The target is a transposase IS116/IS110/IS902 C-terminal domain-containing protein.

Target sequence: MSRELDKYSSDEEVRLLMTIPGVGLYSALMIKAGIGDVSRFPDAGHLCSYAGLVPSERSSGGGVRRGSITREGSRWLRWIMVEVAHVHRRYDTHFTRAYHRIAGRREERVATVALARRLLRCCYAMLRDKKPFMNRAQAQ

Starting nanobody, numbered sequentially along the chain: EVQLVESGGGLVQTGDSLRLSCAASGSTSNIQLSAWFRQAPGKQRELVARVEKNGDTYYADFAKVRFTISRDTAKQTVYLQMSSLRPEDTAVYYCAVVQKYTFYWGQGTQVTVSS

This is the structural model for those sequences.
Amino acid sequence: MSRELDKYSSDEEVRLLMTIPGVGLYSALMIKAGIGDVSRFPDAGHLCSYAGLVPSERSSGGGVRRGSITREGSRWLRWIMVEVAHVHRRYDTHFTRAYHRIAGRREERVATVALARRLLRCCYAMLRDKKPFMNRAQAQ
Amino acid sequence: EVQLVESGGGLVQTGDSLRLSCAASGSTSNIQLSAWFRQAPGKQRELVARVEKNGDTYYADFAKVRFTISRDTAKQTVYLQMSSLRPEDTAVYYCAVVQKYTFYWGQGTQVTVSS
Repeated sequence: MSRELDKYSSDEEVRLLMTIPGVGLYSALMIKAGIGDVSRFPDAGHLCSYAGLVPSERSSGGGVRRGSITREGSRWLRWIMVEVAHVHRRYDTHFTRAYHRIAGRREERVATVALARRLLRCCYAMLRDKKPFMNRAQAQ
Repeated sequence: EVQLVESGGGLVQTGDSLRLSCAASGSTSNIQLSAWFRQAPGKQRELVARVEKNGDTYYADFAKVRFTISRDTAKQTVYLQMSSLRPEDTAVYYCAVVQKYTFYWGQGTQVTVSS
């Protein structure tokens, strides 16, 4: 009985990720493969650092090493999250509205990376809590 | 558990065509998608094309004009038709399928395109 529930956890996780607008079966599989067991990351920030999806570093002593952490992250996971961001921005969500604010002030590439990072943080929370995507546009 | 065997690789010249085949055997039920990936020396493995259970296809940008993925469900075989081959297409090509939300991989077939 509990083994059957554990068996479904990976299937369940992929199906949860597929609730994100712009994430189909392939993208969900690649995201899940890139993340592995979400519990190996103590928080969403560590997952984003692993994927190389971090904001500009402003640490007091280690800007060079902090900046290069992105190159040590999982290039696979970074790549798929950027692809998802390109698709997701076609949907009206609070992530997409934040994307447009940044794209209006900064390069589109910067806005895309920021969207990818926020979507990955969303993936972390969804997998941790076993909850589907919640479009907060309705909450506004 | 599904087992995959690629064939059709080889040495060809720039401009040639080549068809890769991927035969699936063993437990082949519930395959959710099939894909071709490639890996050039010193580079990461990258998607070339995929076909989902419903028939939908996707191609990487470098492939969308020159390559065609197709599936023969009766033979449990997936094909990659490659046309107008270039030296940068030189790589090991891997067949993959997703079954029960898990990737399964073939051993790879070498494609070498000389100028």

All structures and outcomes here come from computational prediction of the binding interface, not from measurement.

## Trial 1

What does Leu33Phe + Arg50Tyr do to the starting nanobody? It is predicted to be strongly deleterious. The binder's Leu33, in CDR1, originally lies against target Leu25 and Tyr26, while its Arg50, in CDR2, also meets Tyr26. The variant cannot be placed reliably on the target. Two added rings may crowd this patch, and the starting design remains the running best.

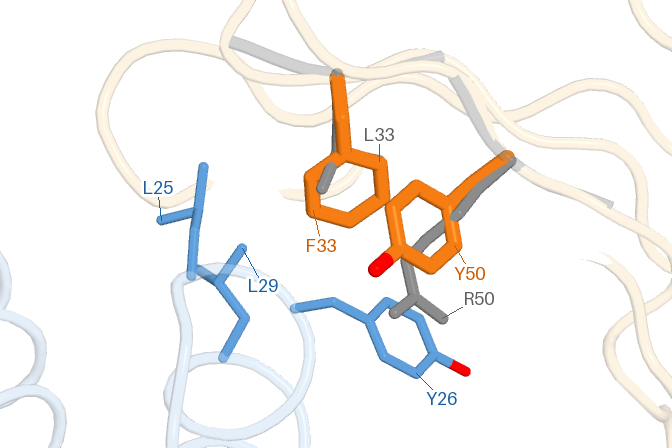
Leu33Phe + Arg50Tyr overlaid on the earlier pose near target Leu25, Tyr26 and Leu29, with old side chains gray, new ones orange and target residues blue. These views use one predicted model apiece and draw its polar contacts as dashes; the discussion ignores those that don't recur across predictions.

## Trial 2

How does Gln99His + Tyr101His fare in CDR3? It ranks far lower, and its position on the target becomes uncertain. The binder's Gln99 has no consistent contact to lose, but Tyr101 rests against target Asp11, Val14, Leu25 and Leu29. A smaller, more polar histidine may cover those hydrophobic side chains poorly.

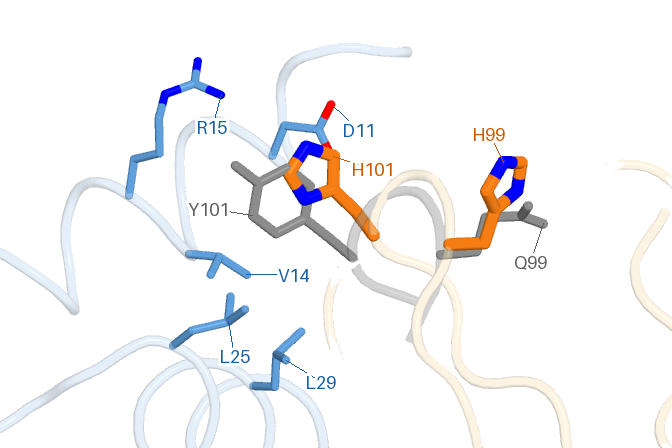
Gln99His + Tyr101His on the earlier pose, near target Asp11, Val14, Leu25 and Leu29.

## Trial 3

What follows from Tyr101Leu + Phe103Thr? The variant is much less likely to bind, by the model, and has no dependable placement. Besides losing the ring at 101, CDR3 gives up the phenylalanine that touches target Tyr26 and Met30. Both replacements offer less surface to a largely hydrophobic site, which could explain the drop.

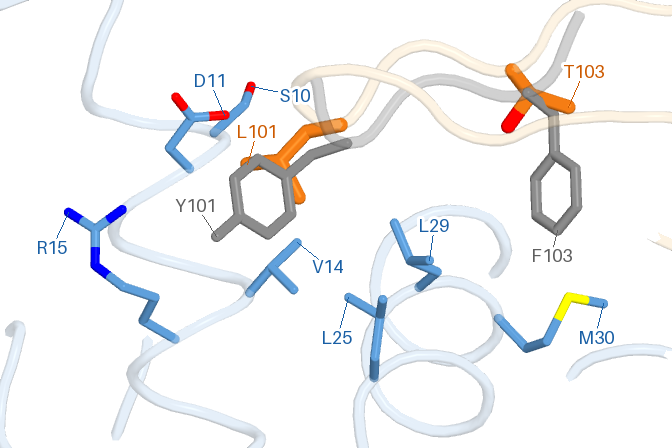
Tyr101Leu + Phe103Thr on the earlier pose, near target Asp11, Val14, Leu29 and Met30.

## Trial 4

What is the effect of Glu52Ala + Phe103Trp? The pair is predicted to bind far more weakly, with no clear binding arrangement. The binder's Glu52, in CDR2, only grazes target Tyr26, so alanine removes little direct contact. Tryptophan may be too bulky for the space Phe103 occupies beside target Tyr26 and Met30, though it is not tested alone.

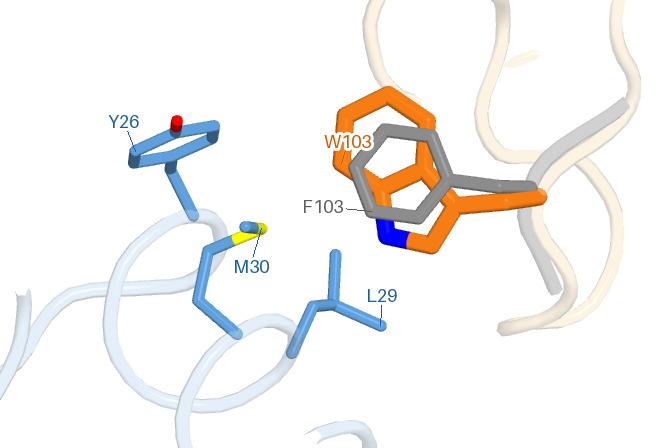
Phe103Trp on the earlier pose, near target Tyr26, Leu29 and Met30.

## Trial 5

Where does Val98Leu + Thr102Arg rank? It falls far below the running best, and the model settles on no convincing complex. In CDR3, Val98 touches target Leu29, while Thr102 has no regular partner. Both substitutions lengthen a side chain and replace a β-branched residue, so they may disturb the loop's fit or shape.

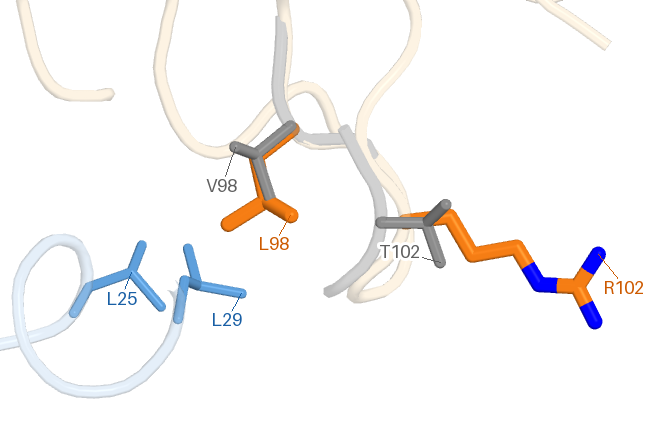
Val98Leu + Thr102Arg on the earlier pose, near target Leu25 and Leu29.

## Trial 6

How does the model judge Arg50Met + Lys100His? It predicts a strongly deleterious effect and cannot position the variant with confidence. The binder's Lys100 makes no lasting contact, whereas Arg50 lies against target Tyr26. Methionine keeps a long chain but lacks the flat, charged guanidinium group, which can interact favorably with an aromatic ring.

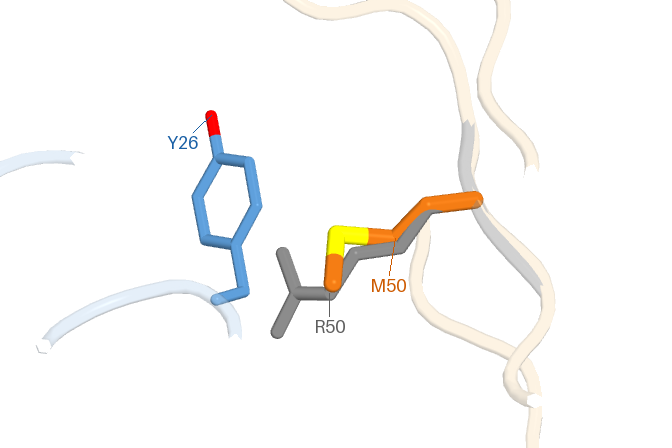
Arg50Met on the earlier pose, beside target Tyr26.

## Trial 7

What happens with Asn54Ser + Phe103Leu? This design ranks higher and becomes the running best, carrying both substitutions forward. Binder position 54, in CDR2, has no steady contact before or after. Where Phe103 meets target Tyr26 and Met30, Leu103 meets Met30 and Trp76. The nanobody shifts on the target, and its Tyr101 gains a hydrogen bond to target Asp11. A smaller but still hydrophobic residue at 103 plausibly allows this reseating, although the serine may contribute.

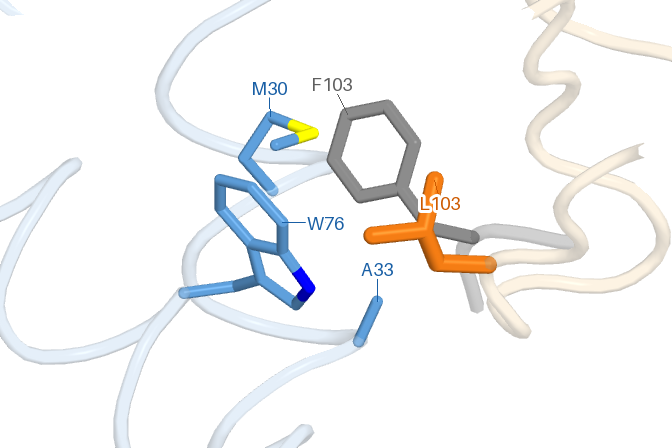
Phe103Leu, with the old binder laid onto the new pose, near target Met30, Ala33 and Trp76.

## Trial 8

What comes of Leu33Pro + Arg50Ala? Binding is predicted to be much weaker than for the running best. Both original binder residues touch target Tyr26, and without them no reliable complex emerges. The shorter replacements probably leave that ring poorly covered, and proline may also distort the CDR1 backbone.

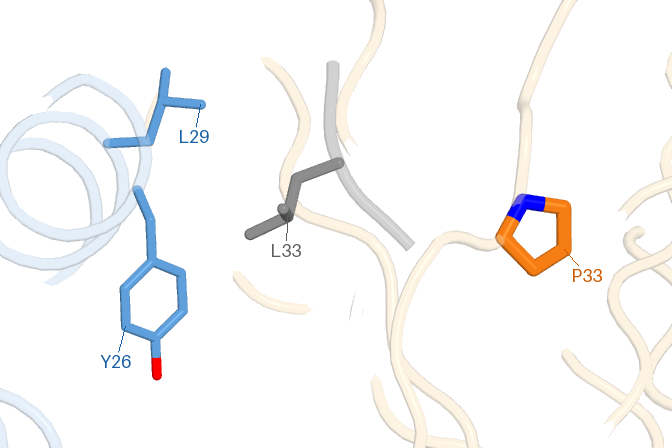
Leu33Pro on the earlier pose, near target Tyr26 and Leu29.

## Trial 9

How does Arg50Tyr + Val98Ala compare with the running best? It ranks far lower. The binder's Tyr50 still touches target Tyr26, and framework Leu47 gains contact with that ring, but Ala98 only brushes target Leu29, which valine meets fully. The loss may reflect thinner hydrophobic packing, tyrosine being a poor stand-in for arginine, or both.

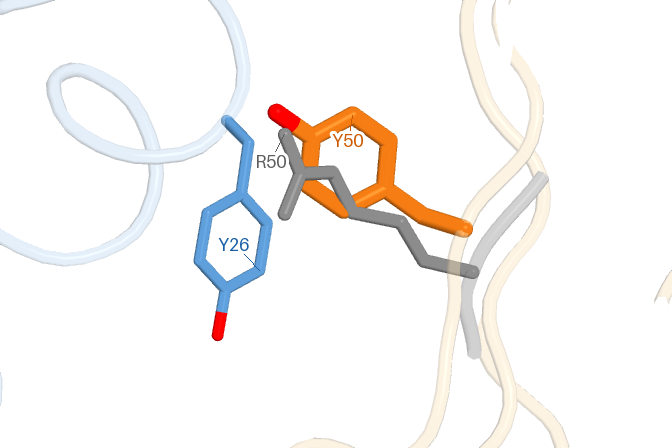
Arg50Tyr beside target Tyr26.

## Trial 10

What does Asn30Arg + Glu52Leu + Lys53Ser bring? The combination is predicted to be beneficial, and all three substitutions enter the running best. Binder positions 30 and 53 hold no consistent contact in either design. Glu52 only skims target Leu25 and Tyr26, whereas Leu52 sits firmly against both. The binder's Leu33 also reaches target Met30, and its Leu47 meets Tyr26. Replacing a carboxylate with a hydrophobic side chain at this patch is the likeliest explanation, though it is not isolated.

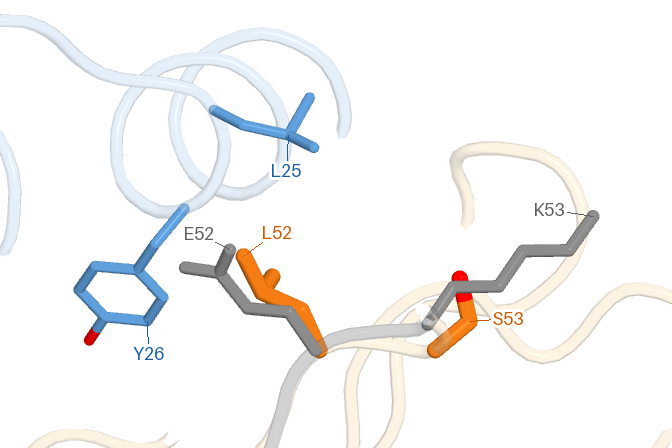
Glu52Leu + Lys53Ser near target Leu25 and Tyr26.

## Trial 11

How does CDR3 respond to Thr102Asn + Leu103Met? The design is less likely to bind, by the model. Asn102 loses threonine's faint contact with target Ala33, and Met103 keeps target Met30 but loses Trp76. Elsewhere, binder Leu33 gains target Leu29, while binder Leu47 leaves Tyr26. Branched leucine seems to bridge Met30 and Trp76 better than flexible methionine does.

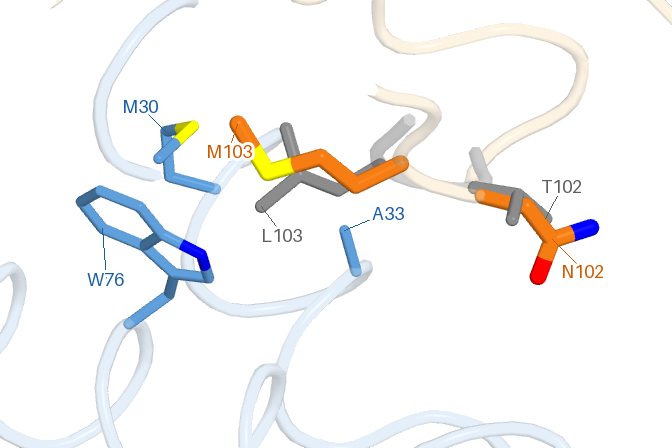
Thr102Asn + Leu103Met near target Met30, Ala33 and Trp76.

## Trial 12

What results from Tyr101Thr + Thr102Gly? The predicted effect is severely deleterious, and the variant finds no secure placement. In the running best, binder Tyr101 touches target Ser10, Asp11, Val14, Leu29 and Lys32, and hydrogen-bonds to Asp11. Threonine is probably too short to span that surface. Glycine at 102 removes the side chain that grazes target Ala33 and may loosen CDR3.

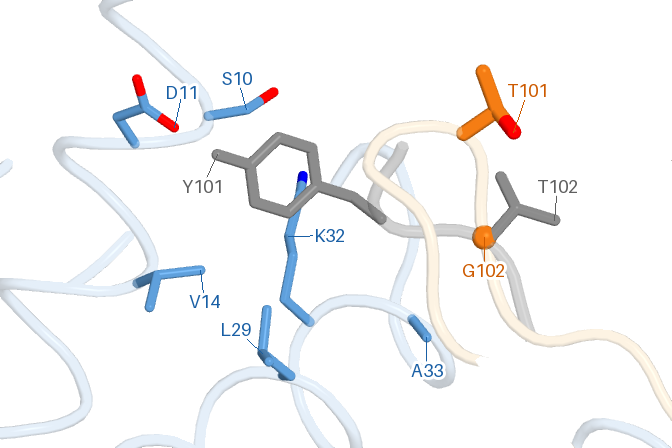
Tyr101Thr + Thr102Gly on the earlier pose, near target Asp11, Val14, Leu29, Lys32 and Ala33.

## Trial 13

What is predicted for Ser29Phe + Lys100Asn? The design is predicted to bind more tightly and takes over as the running best, with both substitutions. Neither binder position touches the target consistently, before or after. However, binder Arg30 now forms a salt bridge with target Asp11 and lies against target Lys7, despite their like charges. The effect appears indirect, perhaps through the shapes of CDR1 and CDR3, and the contacts do not reveal which substitution is responsible.

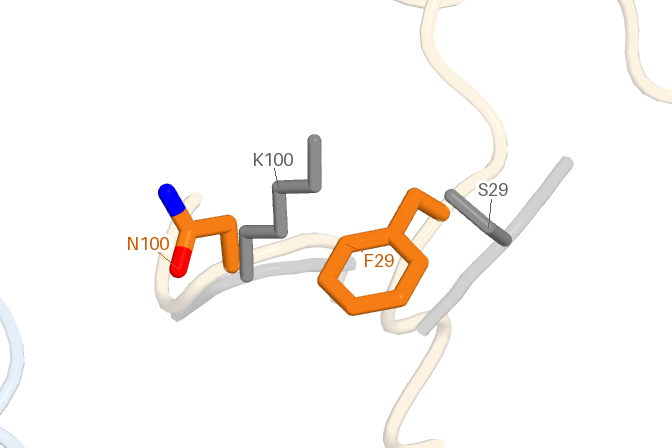
Ser29Phe + Lys100Asn, with no target residue close enough to be drawn.

## Trial 14

Where does Arg30Tyr + Tyr101Phe leave the design? It ranks far below the running best. The binder's Tyr30 touches target Glu4 and Tyr8, giving up arginine's salt bridge to Asp11. Phe101 still meets target Asp11, Val14, Leu29 and Lys32, and exchanges Ser10 for Tyr8, but tyrosine's hydrogen bonds to Asp11 and its backbone are gone. With much of the packing retained, the lost polar bonds to Asp11 are the probable cause.

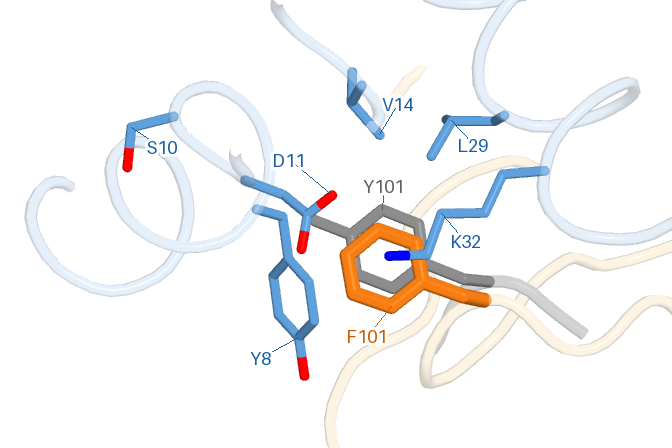
Tyr101Phe near target Tyr8, Asp11, Val14, Leu29 and Lys32.

## Trial 15

What do the predictions say of Leu33Asp + Tyr101Met? The variant is far less likely to bind, by the model, and its placement is unresolved. Aspartate puts a charge where binder Leu33 nestles against target Tyr26 and Met30, a setting likely to disfavor it. Methionine lacks both the ring and the hydroxyl that binder Tyr101 presents around target Asp11.

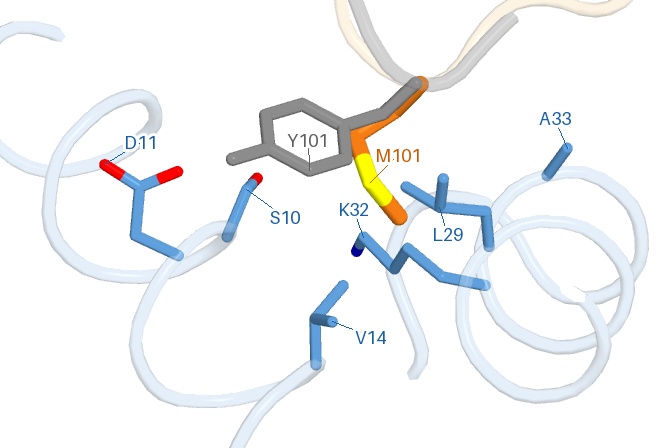
Tyr101Met on the earlier pose, near target Asp11, Val14, Leu29 and Lys32.

## Trial 16

How does Gln32Asn + Tyr101Trp turn out? It is predicted to be strongly deleterious, leaving no trustworthy arrangement of the two proteins. In CDR1, Gln32 reaches target Leu29, and the shorter asparagine may fall short. Tryptophan keeps binder position 101 aromatic, but its larger ring and differently placed hydrogen-bond donor probably cannot reproduce tyrosine's fit at target Asp11.

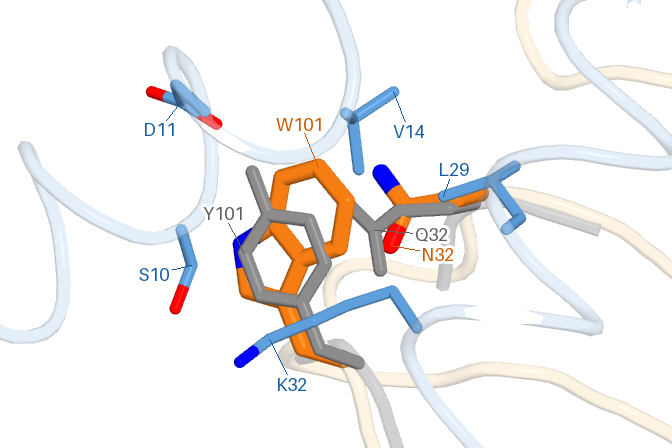
Gln32Asn + Tyr101Trp on the earlier pose, near target Asp11, Val14, Leu29 and Lys32.

## Trial 17

What does Arg30Asp + Arg50Asn + Leu52Phe do? The variant is predicted to bind far more weakly, and the model is unsure where it sits. The binder's Asp30 replaces a salt-bridge partner of target Asp11 with a like charge. Asn50 offers target Tyr26 less reach than arginine, and Phe52 adds bulk where leucine fits against target Leu25 and Tyr26. Any of these could contribute.

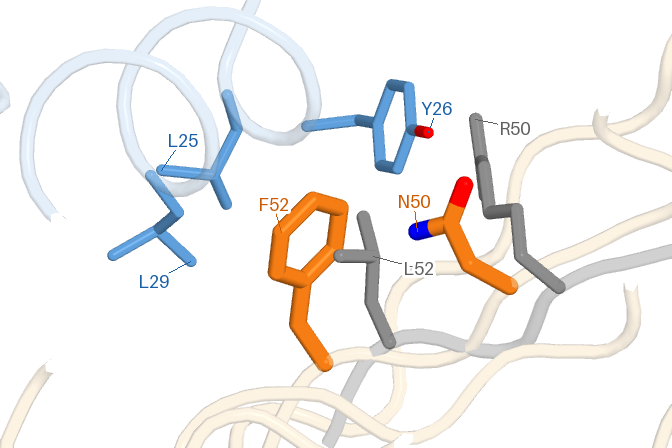
Arg50Asn + Leu52Phe on the earlier pose, near target Leu25, Tyr26 and Leu29.

## The resulting design

The overall best comes from trial 13 and carries Ser29Phe + Asn30Arg + Glu52Leu + Lys53Ser + Asn54Ser + Lys100Asn + Phe103Leu. It ranks far higher than the starting nanobody, and its interface is predicted with confidence.

Final sequence: EVQLVESGGGLVQTGDSLRLSCAASGSTFRIQLSAWFRQAPGKQRELVARVLSSGDTYYADFAKVRFTISRDTAKQTVYLQMSSLRPEDTAVYYCAVVQNYTLYWGQGTQVTVSS

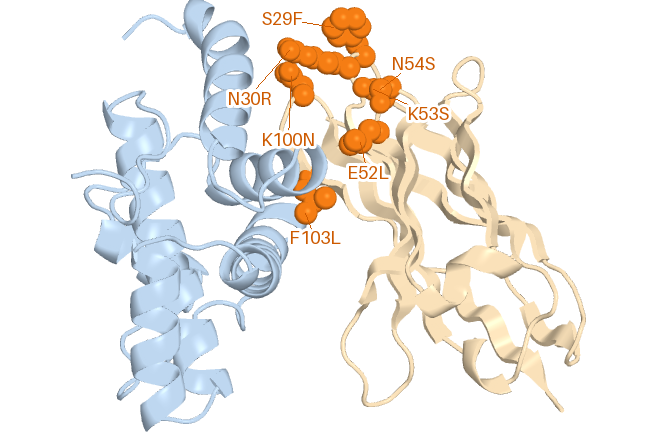
The whole final complex, with the target pale blue, the binder pale orange and side chains that differ from the start shown as orange spheres.

## What this target wants

The predictions favor hydrophobic coverage of the target's helical surface, with polar bonds focused on its Asp11. Binder Tyr101 supplies both, lying against target Val14 and Leu29 while hydrogen-bonding to Asp11. A positively charged Arg30 on the binder adds a salt bridge to the same aspartate.

Around target Leu25, Tyr26 and Met30, they favor leucines at binder positions 33 and 52, with Arg50 against the Tyr26 ring and binder Gln32 beside target Leu29. Leucine is also preferred at binder position 103, between target Met30 and Trp76. The binder's framework residues Phe37, Arg45 and Trp105 complete the contact around Trp76. They are never varied here, and Arg45 sits close to the like charge of target Arg75.

The predictions discourage replacing binder Tyr101, Arg50 or Leu33, resizing Val98, putting a negative charge at 30 or 33, and adding bulky rings at 52 or 103. Because every trial combines substitutions, these preferences are inferences, best supported at 101 and 50, where many different replacements all appear in designs that rank far lower.